The binder covers a patch of ACR, a protein from Gammaproteobacteria, made up of a helix and several nearby loops. Charged side chains there mingle with nonpolar ones such as tryptophan, leucine and methionine.

The target sequence: MNYLLSALFALSFSVVAVEDIQFEKEWIKVGHLELEVELALTTEQRARGLMYRDKVENGMLFIYEEERILSFWMLNTKVPLDIAYIKADWTIEPIQFLYPYDKKGKKSQGPAIGALEMPQGWFKAQGLAAGTKIIRCGKKCD

The binder is a nanobody (VHH) that starts as: DVQLVESGGGLVQPGGSLRLSCAASESIISGYNMAWYRQGPGEQRELVAVISPDGFTDYADSVKGRFTISRDNAKNMVYLLMSNLRPEDTAVYYCNRLFAGPWGQGTQVTVSS

In silico complex, binder last:
């Protein structure tokens, strides 16, 4: 009678660990503001994004190798976010709102090379809008 | 228990092509990001390709330009078209929701030189 439960637990498991993907940090300028963000450069990093986070303090910069219409999702993403899609000239499109767990993708308006995701309200609080320039700084701006 | 069935693997020469299929119920596929993973001999499972419900795709650098993920929502199918196959593509290929488990048996792809 106590035969089955032990075996079932042994079978279920070395599946993708939520915490196994690491993100490096980099300084960027967003307009006149300097901030440190996490980078999503590999396919695994971009696919994970900010899923499963209880809070987002730094935001995340996503970079693709080629321009394309991008579509970002909030599946498994419980922190409210705003997204600025980044054009090939490193200026941002109008800010779009990303609601937690929303399954409908939010698409870039035109071809984009990346995106900056920040906590909801961050862009508005900084007075940042479409056309703002993003510059990657590496370890330190200036 | 058996919620995803991978098929279409086989033995192929370098430069060849294969099309893998993933069949599942609507409740598994509908509205989810779907992914193909692979695990080569003695290697960890790695993400190969991802496709969103609306068709946005992304690929690992090692397969970009050679592999194409697609989905047919009406048939509850996900596919991986593999072209210009190389010996290092030899692996068991798994389909699943992105970052989900448990894993099926997968489908073996062997590229012999």
């Amino acid at each position: 009678m106590n035969y089955l439960l032990s075996a079932l637990f042994a079978l279920s498991f070395s599946v993708v660990a939520v915490e196994d993907i690491q993100f490096e940090k980099e300084w960027i300028k967003v307009g006149h503001l300097e901030l440190e963000v996490e980078l999503a450069l590999t396919t695994e990093q971009r696919a994970r994004g900010l899923m499963y986070r209880d809070k987002v303090e730094n935001g995340m910069l996503f970079i693709y190798e080629e321009e394309r219409i991008l579509s970002f999702w909030m599946l498994n993403t419980k922190v409210p976010l705003d997204i600025a899609y980044i054009k090939a000239d490193w200026t941002i499109e109008p800010i779009q709102f990303l609601y937690p767990y929303d399954k409908k993708g939010k698409k870039s308006q035109g071809p984009a090379i990346g995106a900056l995701e920040m906590p909801q309200g961050w862009f508005k609080a900084q007075g940042l809008a479409a056309g703002t320039k993003i510059i990657r700084c590496g370890k330190k701006c200036d | 228990d058996v919620q995803l069935v991978e098929s279409g693997g086989g033995l192929v020469q370098p430069g060849g092509s294969l099309r893998l299929s993933c069949a599942a119920s609507e409740s598994i596929i509908s509205g989810y990001n779907m992914a193909w993973y692979r695990q080569g001999p003695g290697e960890q499972r790695e993400l190969v390709a991802v496709i969103s419900p609306d068709g946005f795709t992304d690929y690992a650098d090692s397969v970009k330009g050679r592999f194409t993920i697609s989905r047919d929502n009406a048939k509850n199918m996900v596919y991986l078209l593999m072209s210009n196959l190389r010996p290092e593509d030899t692996a068991v290929y798994y389909c699943n929701r992105l970052f989900a488990g448990p894993w099926g048996q997968g489908t073996q792809v062997t590229v012999s030189s």

Residues are numbered sequentially along each chain, not by an antibody scheme. All structures and binding outcomes here come from computation, not measurement.

At the start, CDR2 lies against the target's Arg68 to Trp73 stretch and also meets the helix, as do CDR3 and part of the framework. Each round mutates the parent, the best design so far, and a mutation is carried forward only if it ranks higher.

What does F99K do in CDR3? It is predicted to destabilize the complex severely. The parent's Phe99 rests against the target's Ile21, Ala47, Arg48 and Met51, whereas the lysine variant cannot be placed reliably. A charged, flexible chain is probably a poor substitute for a ring in this largely nonpolar spot.

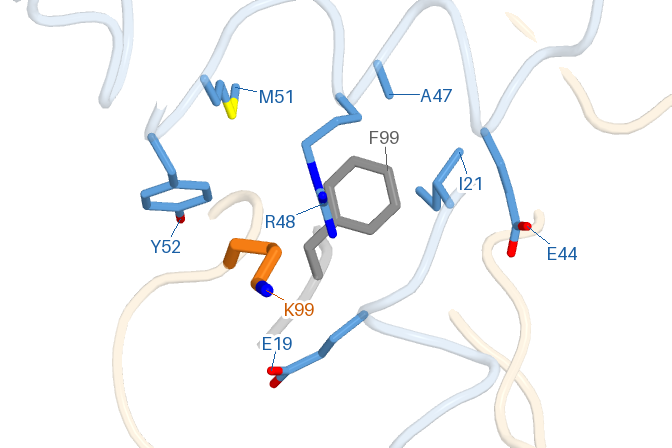
F99K near Ile21, Ala47, Arg48 and Met51, with the old side chain gray, the new one orange and target residues blue. Here and below, any dashes link polar atoms that lie close in one sampled model; a bond that most other predictions lack is treated as absent in the text.

How does D58F in CDR2 fare? It ranks far lower than the parent. Asp58 forms a salt bridge with the target's Arg46 and touches Thr43, and with phenylalanine no dependable binding geometry emerges. Lost charge pairing, added bulk or both could be responsible.

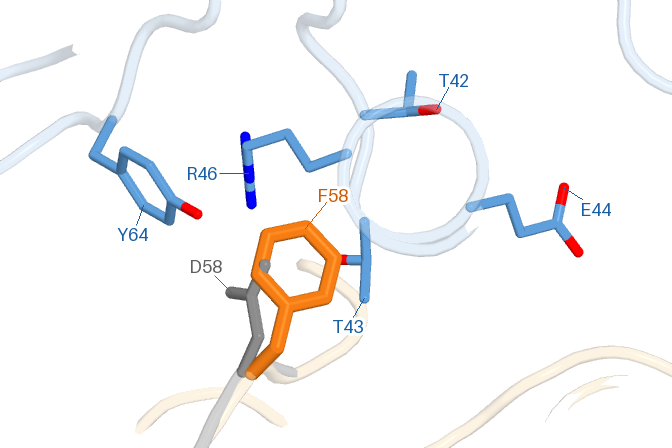
D58F, laid onto the parent's pose, beside the target's Thr43, Arg46 and Tyr64.

What about P53F, also in CDR2? This mutation is expected to hurt. Pro53 sits against the target's Trp73, while phenylalanine contacts Lys103 and Lys104 instead. Trading a broad aromatic surface for two mobile lysines may be a poor exchange, and the loop also loses proline's stiffness.

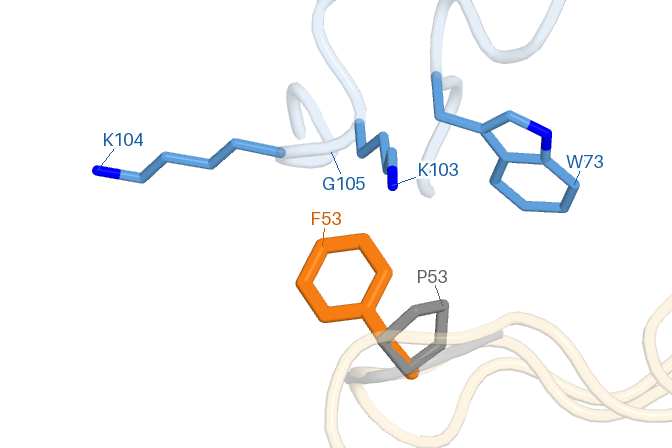
P53F with the target's Trp73, Lys103 and Lys104.

What follows from N33I in CDR1? The predicted effect is positive, and this variant becomes the parent. Asn33 only grazes the target's Trp73 and Leu75, but isoleucine settles against both. A branched hydrocarbon likely suits these nonpolar neighbors better than an amide that needs hydrogen-bond partners.

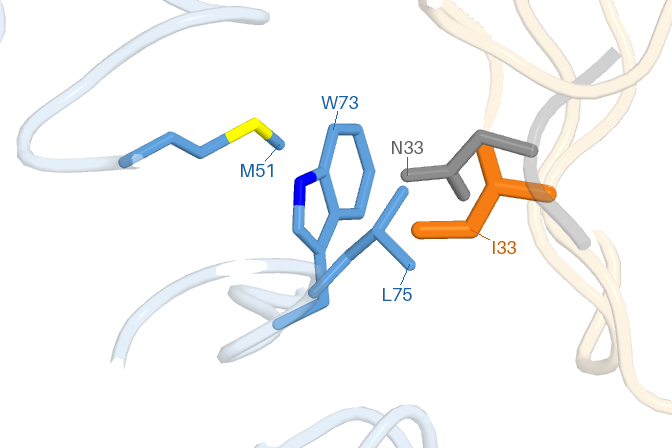
N33I next to the target's Met51, Trp73 and Leu75.

Does G55D in CDR2 change the ranking? It stays about level, so glycine is kept. Neither residue makes a lasting contact with the target, which suggests that the added charge has nothing to pair with.

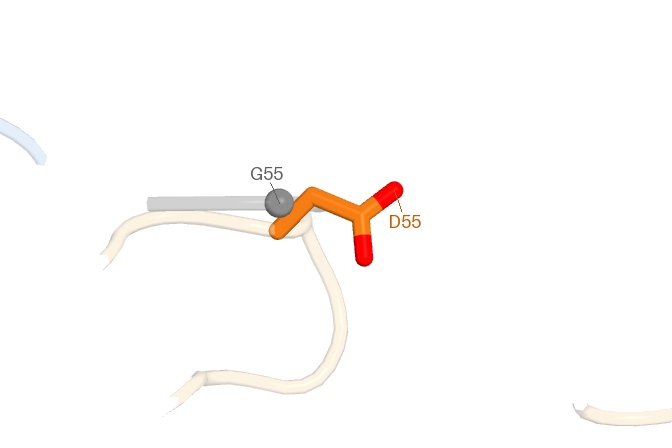
G55D, with no target residue close enough to be drawn.

Where does V50L, in the same loop, leave the design? It is computed to be roughly neutral and is not kept. Val50 brushes the target's Trp73, and the longer leucine makes fuller contact. An added contact evidently need not improve predicted binding.

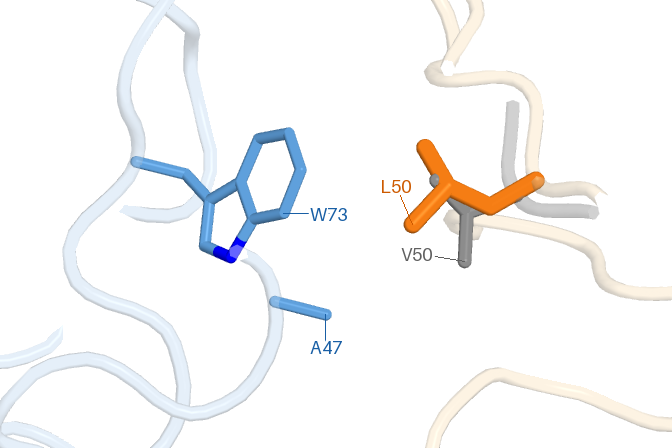
V50L alongside the target's Ala47 and Trp73.

What happens with D58N in CDR2? The predicted effect is strongly negative. The parent's contacts with the target's Thr43 and Arg46 give way to an uncertain placement of the binder. Asparagine is nearly the same size as aspartate but neutral, so the result points to the charge as the important feature.

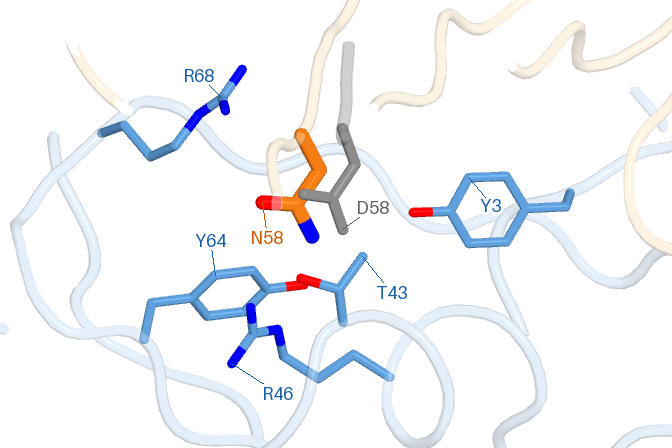
D58N among the target's Thr43, Arg46, Tyr64 and Arg68.

How does F56L in CDR2 compare with the parent? It is computed to be highly unfavorable. Phe56 nestles among the target's Tyr64, Arg68, Leu70, Ser71 and Trp73, and the leucine variant yields no trustworthy arrangement. Leucine is nonpolar too, so the ring's size and flat shape probably matter.

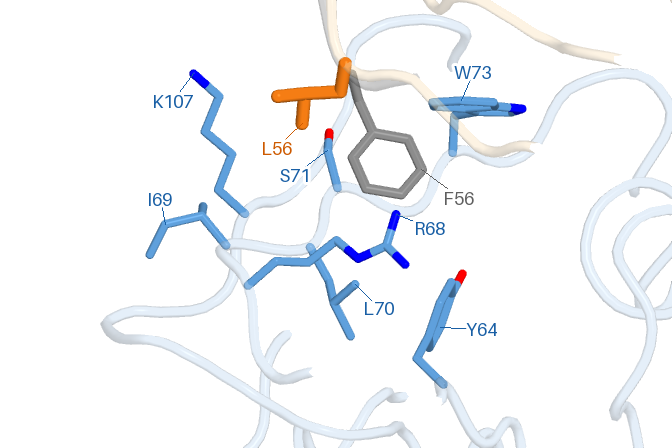
F56L with the target's Tyr64, Arg68, Leu70, Ser71 and Trp73.

And D58G, in the same loop? This round's variant ranks far lower. Glycine has no side chain to offer the target's Thr43 or Arg46, and the complex cannot be modelled with confidence. Large, similar-sized and minimal replacements all fare badly here, consistent with a need for the negative charge.

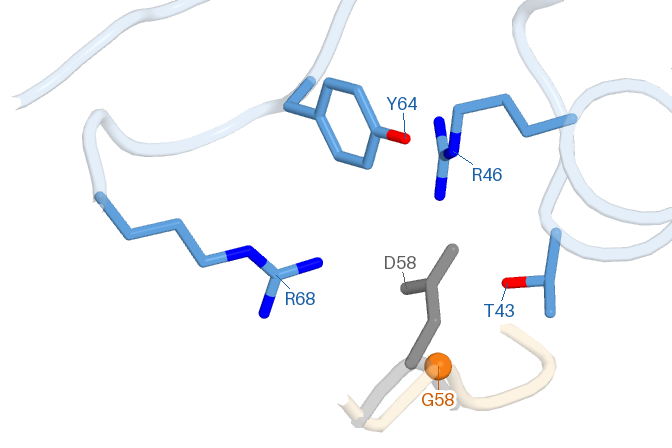
D58G near the target's Thr43, Arg46, Tyr64 and Arg68.

What does G31R bring to CDR1? Predicted binding is essentially unchanged, and the parent stands. Arginine, like glycine, makes only glancing contact with the target's Lys103, perhaps too little for the two positive charges to repel appreciably.

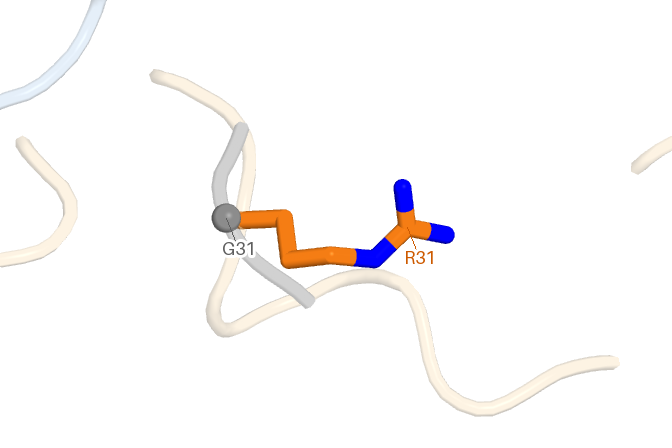
G31R, with no target residue within drawing distance.

What is the effect of Y32D, one position along? It is predicted to stabilize the complex greatly, and it joins Ile33 in the new parent. Tyr32 hardly reaches the target's Lys103, whereas aspartate forms a salt bridge with it. The binder's Ile33 now contacts that lysine too, so the charge pair may hold it where its hydrocarbon stem can be covered.

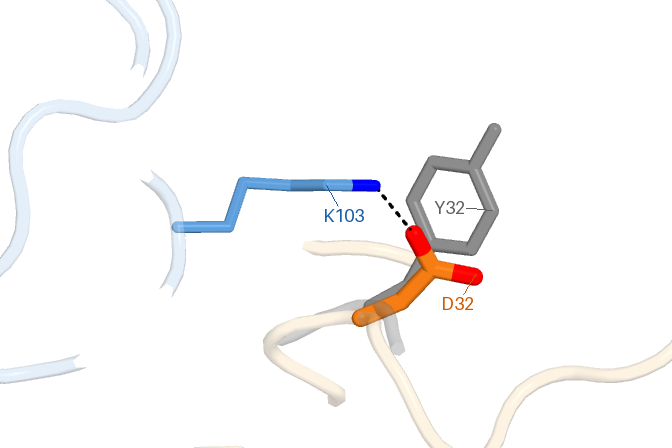
Y32D beside the target's Lys103.

How does this parent take F56I in CDR2? The mutation is expected to hurt badly. Of the ring's target partners, isoleucine keeps only Ser71, while picking up Lys107. The binder's Ser52 also leaves the target's Trp73, and its Lys64 comes near the like-charged target residue Arg68. Binder Asp54 trades its hydrogen bond to Ser71 for a salt bridge with Lys107. The ring therefore seems to organize the surrounding interface.

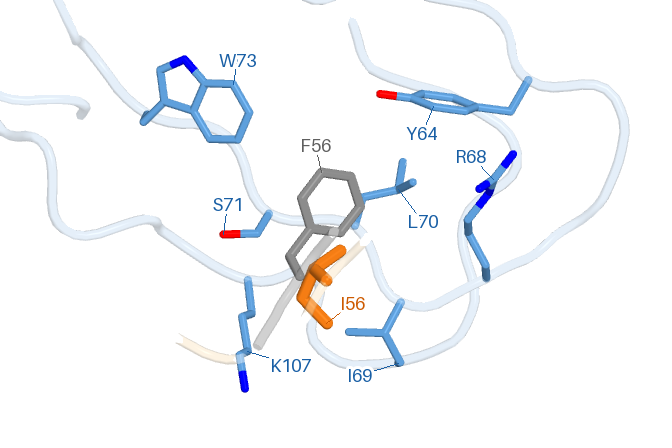
F56I among the target's Tyr64, Arg68, Leu70, Ser71, Trp73 and Lys107.

What comes of I33F in CDR1? It ranks lower. Phenylalanine touches the same target residues as isoleucine, namely Trp73, Leu75 and Lys103. Elsewhere, however, the binder's Asp54, Asp58 and Leu98 lose their respective contacts with the target's Lys107, Arg68 (a salt bridge) and Trp73. The larger ring may nudge the binder out of its close fit.

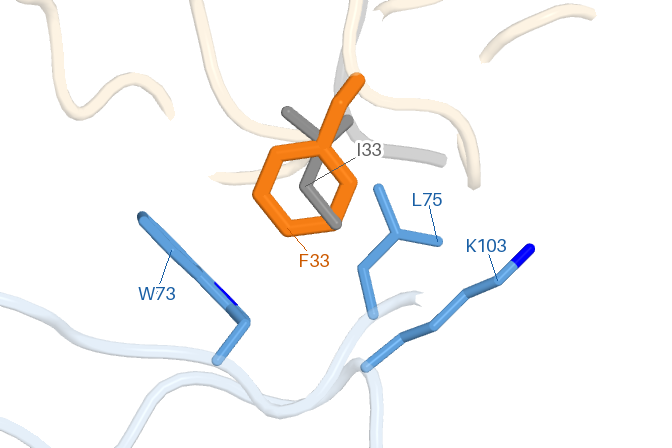
I33F with the target's Trp73, Leu75 and Lys103.

Does D54E in CDR2 make a difference? It is computed to be unfavorable. Asp54 hydrogen-bonds to the target's Ser71 and leans on Lys107. Glutamate keeps the first interaction but replaces the second with a hydrogen bond to the backbone of the target's Gly105. These contacts do not clearly explain the drop, though a longer side chain can cost more to hold still.

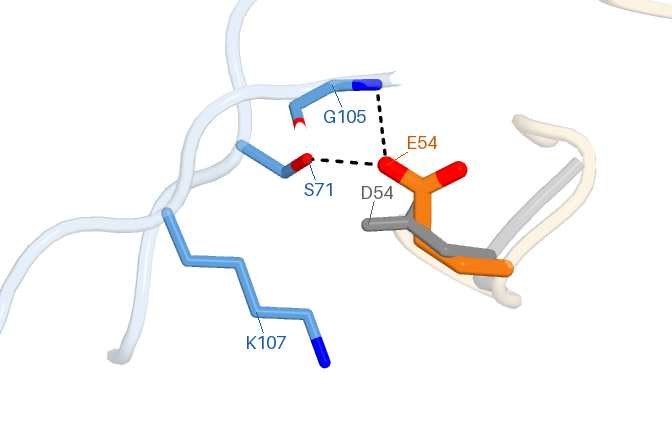
D54E near the target's Ser71, Gly105 and Lys107.

What does L98A do in CDR3? A large destabilization is predicted. Leu98 spans the target's Ala47, Trp73 and Leu75, while alanine maintains no contact. The binder also loses Asp32's salt bridge and Ile33's contact with the target's Lys103, along with Asp54's contact with Lys107. Leucine's bulk probably helps seat the other loops.

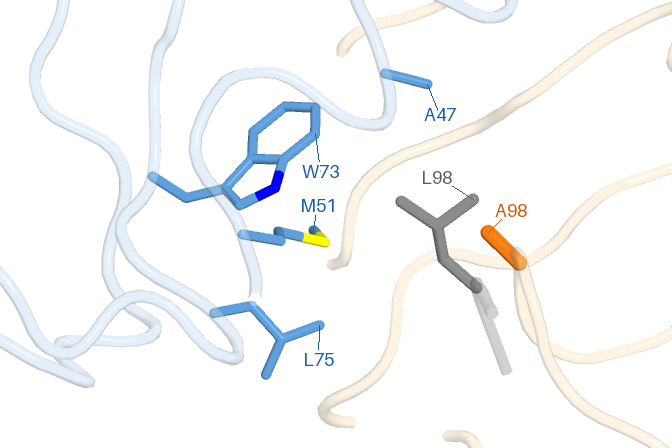
L98A beside the target's Ala47, Met51, Trp73 and Leu75.

What if I33N restores the starting residue in CDR1? The design ranks far lower. Asparagine still meets the target's Trp73 and Leu75 but no longer Lys103, and the binder's Asp54 parts from the target's Lys107. Even with Asp32 present, a polar amide appears ill suited to this nonpolar patch.

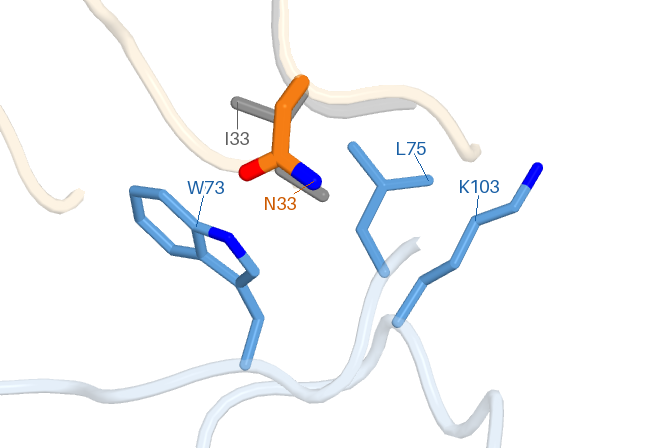
I33N next to the target's Trp73, Leu75 and Lys103.

How does G31D in CDR1 turn out? The predicted effect is negligible, so glycine stays. Both residues merely skim the target's Lys103. With neither charge making a difference at binder position 31, the benefit at position 32 likely depends on precise placement.

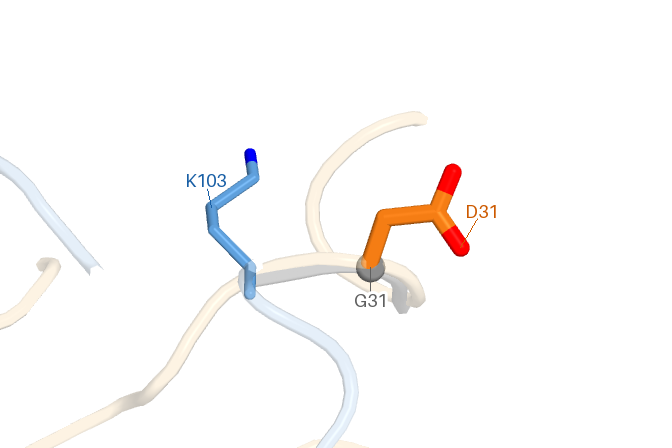
G31D with the target's Lys103.

The best design overall carries N33I and Y32D, ranks far higher than the start, and has a confidently predicted interface.

Its sequence is: DVQLVESGGGLVQPGGSLRLSCAASESIISGDIMAWYRQGPGEQRELVAVISPDGFTDYADSVKGRFTISRDNAKNMVYLLMSNLRPEDTAVYYCNRLFAGPWGQGTQVTVSS

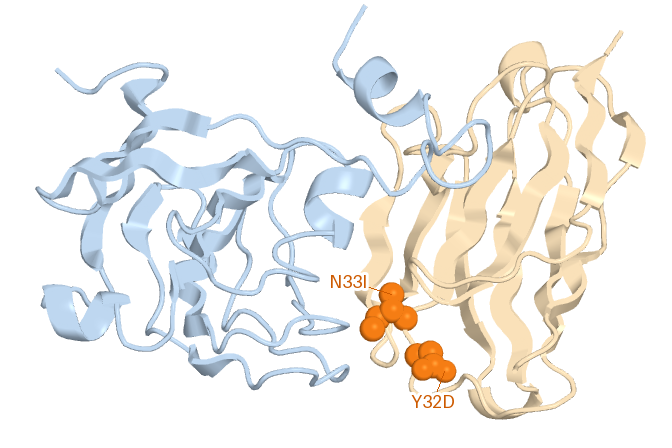
The final complex, with the target pale blue, the binder pale orange and the side chains that differ from the start as orange spheres.

Against this target, the predictions favor well-fitted nonpolar side chains alongside precisely placed acids. The binder's Phe56 supplies a ring for the target surface around Tyr64 and Leu70, and its Phe99 another for Ile21, Ala47 and Met51. Medium-sized aliphatic residues, Ile33 and Leu98, cover the target's Trp73 and Leu75. Among the binder's acids, Asp32 pairs with the target's Lys103, Asp58 pairs with Arg46 and Arg68, and Asp54 hydrogen-bonds to Ser71.

In the binder, the predictions argue against removing the charge at 58, replacing the ring at 56 with an aliphatic chain, putting lysine at 99 or shrinking 98. They also disfavor asparagine or phenylalanine at 33, phenylalanine at 53 and the longer acid at 54. Added charges at 31 and 55, or leucine at 50, are expected to gain little.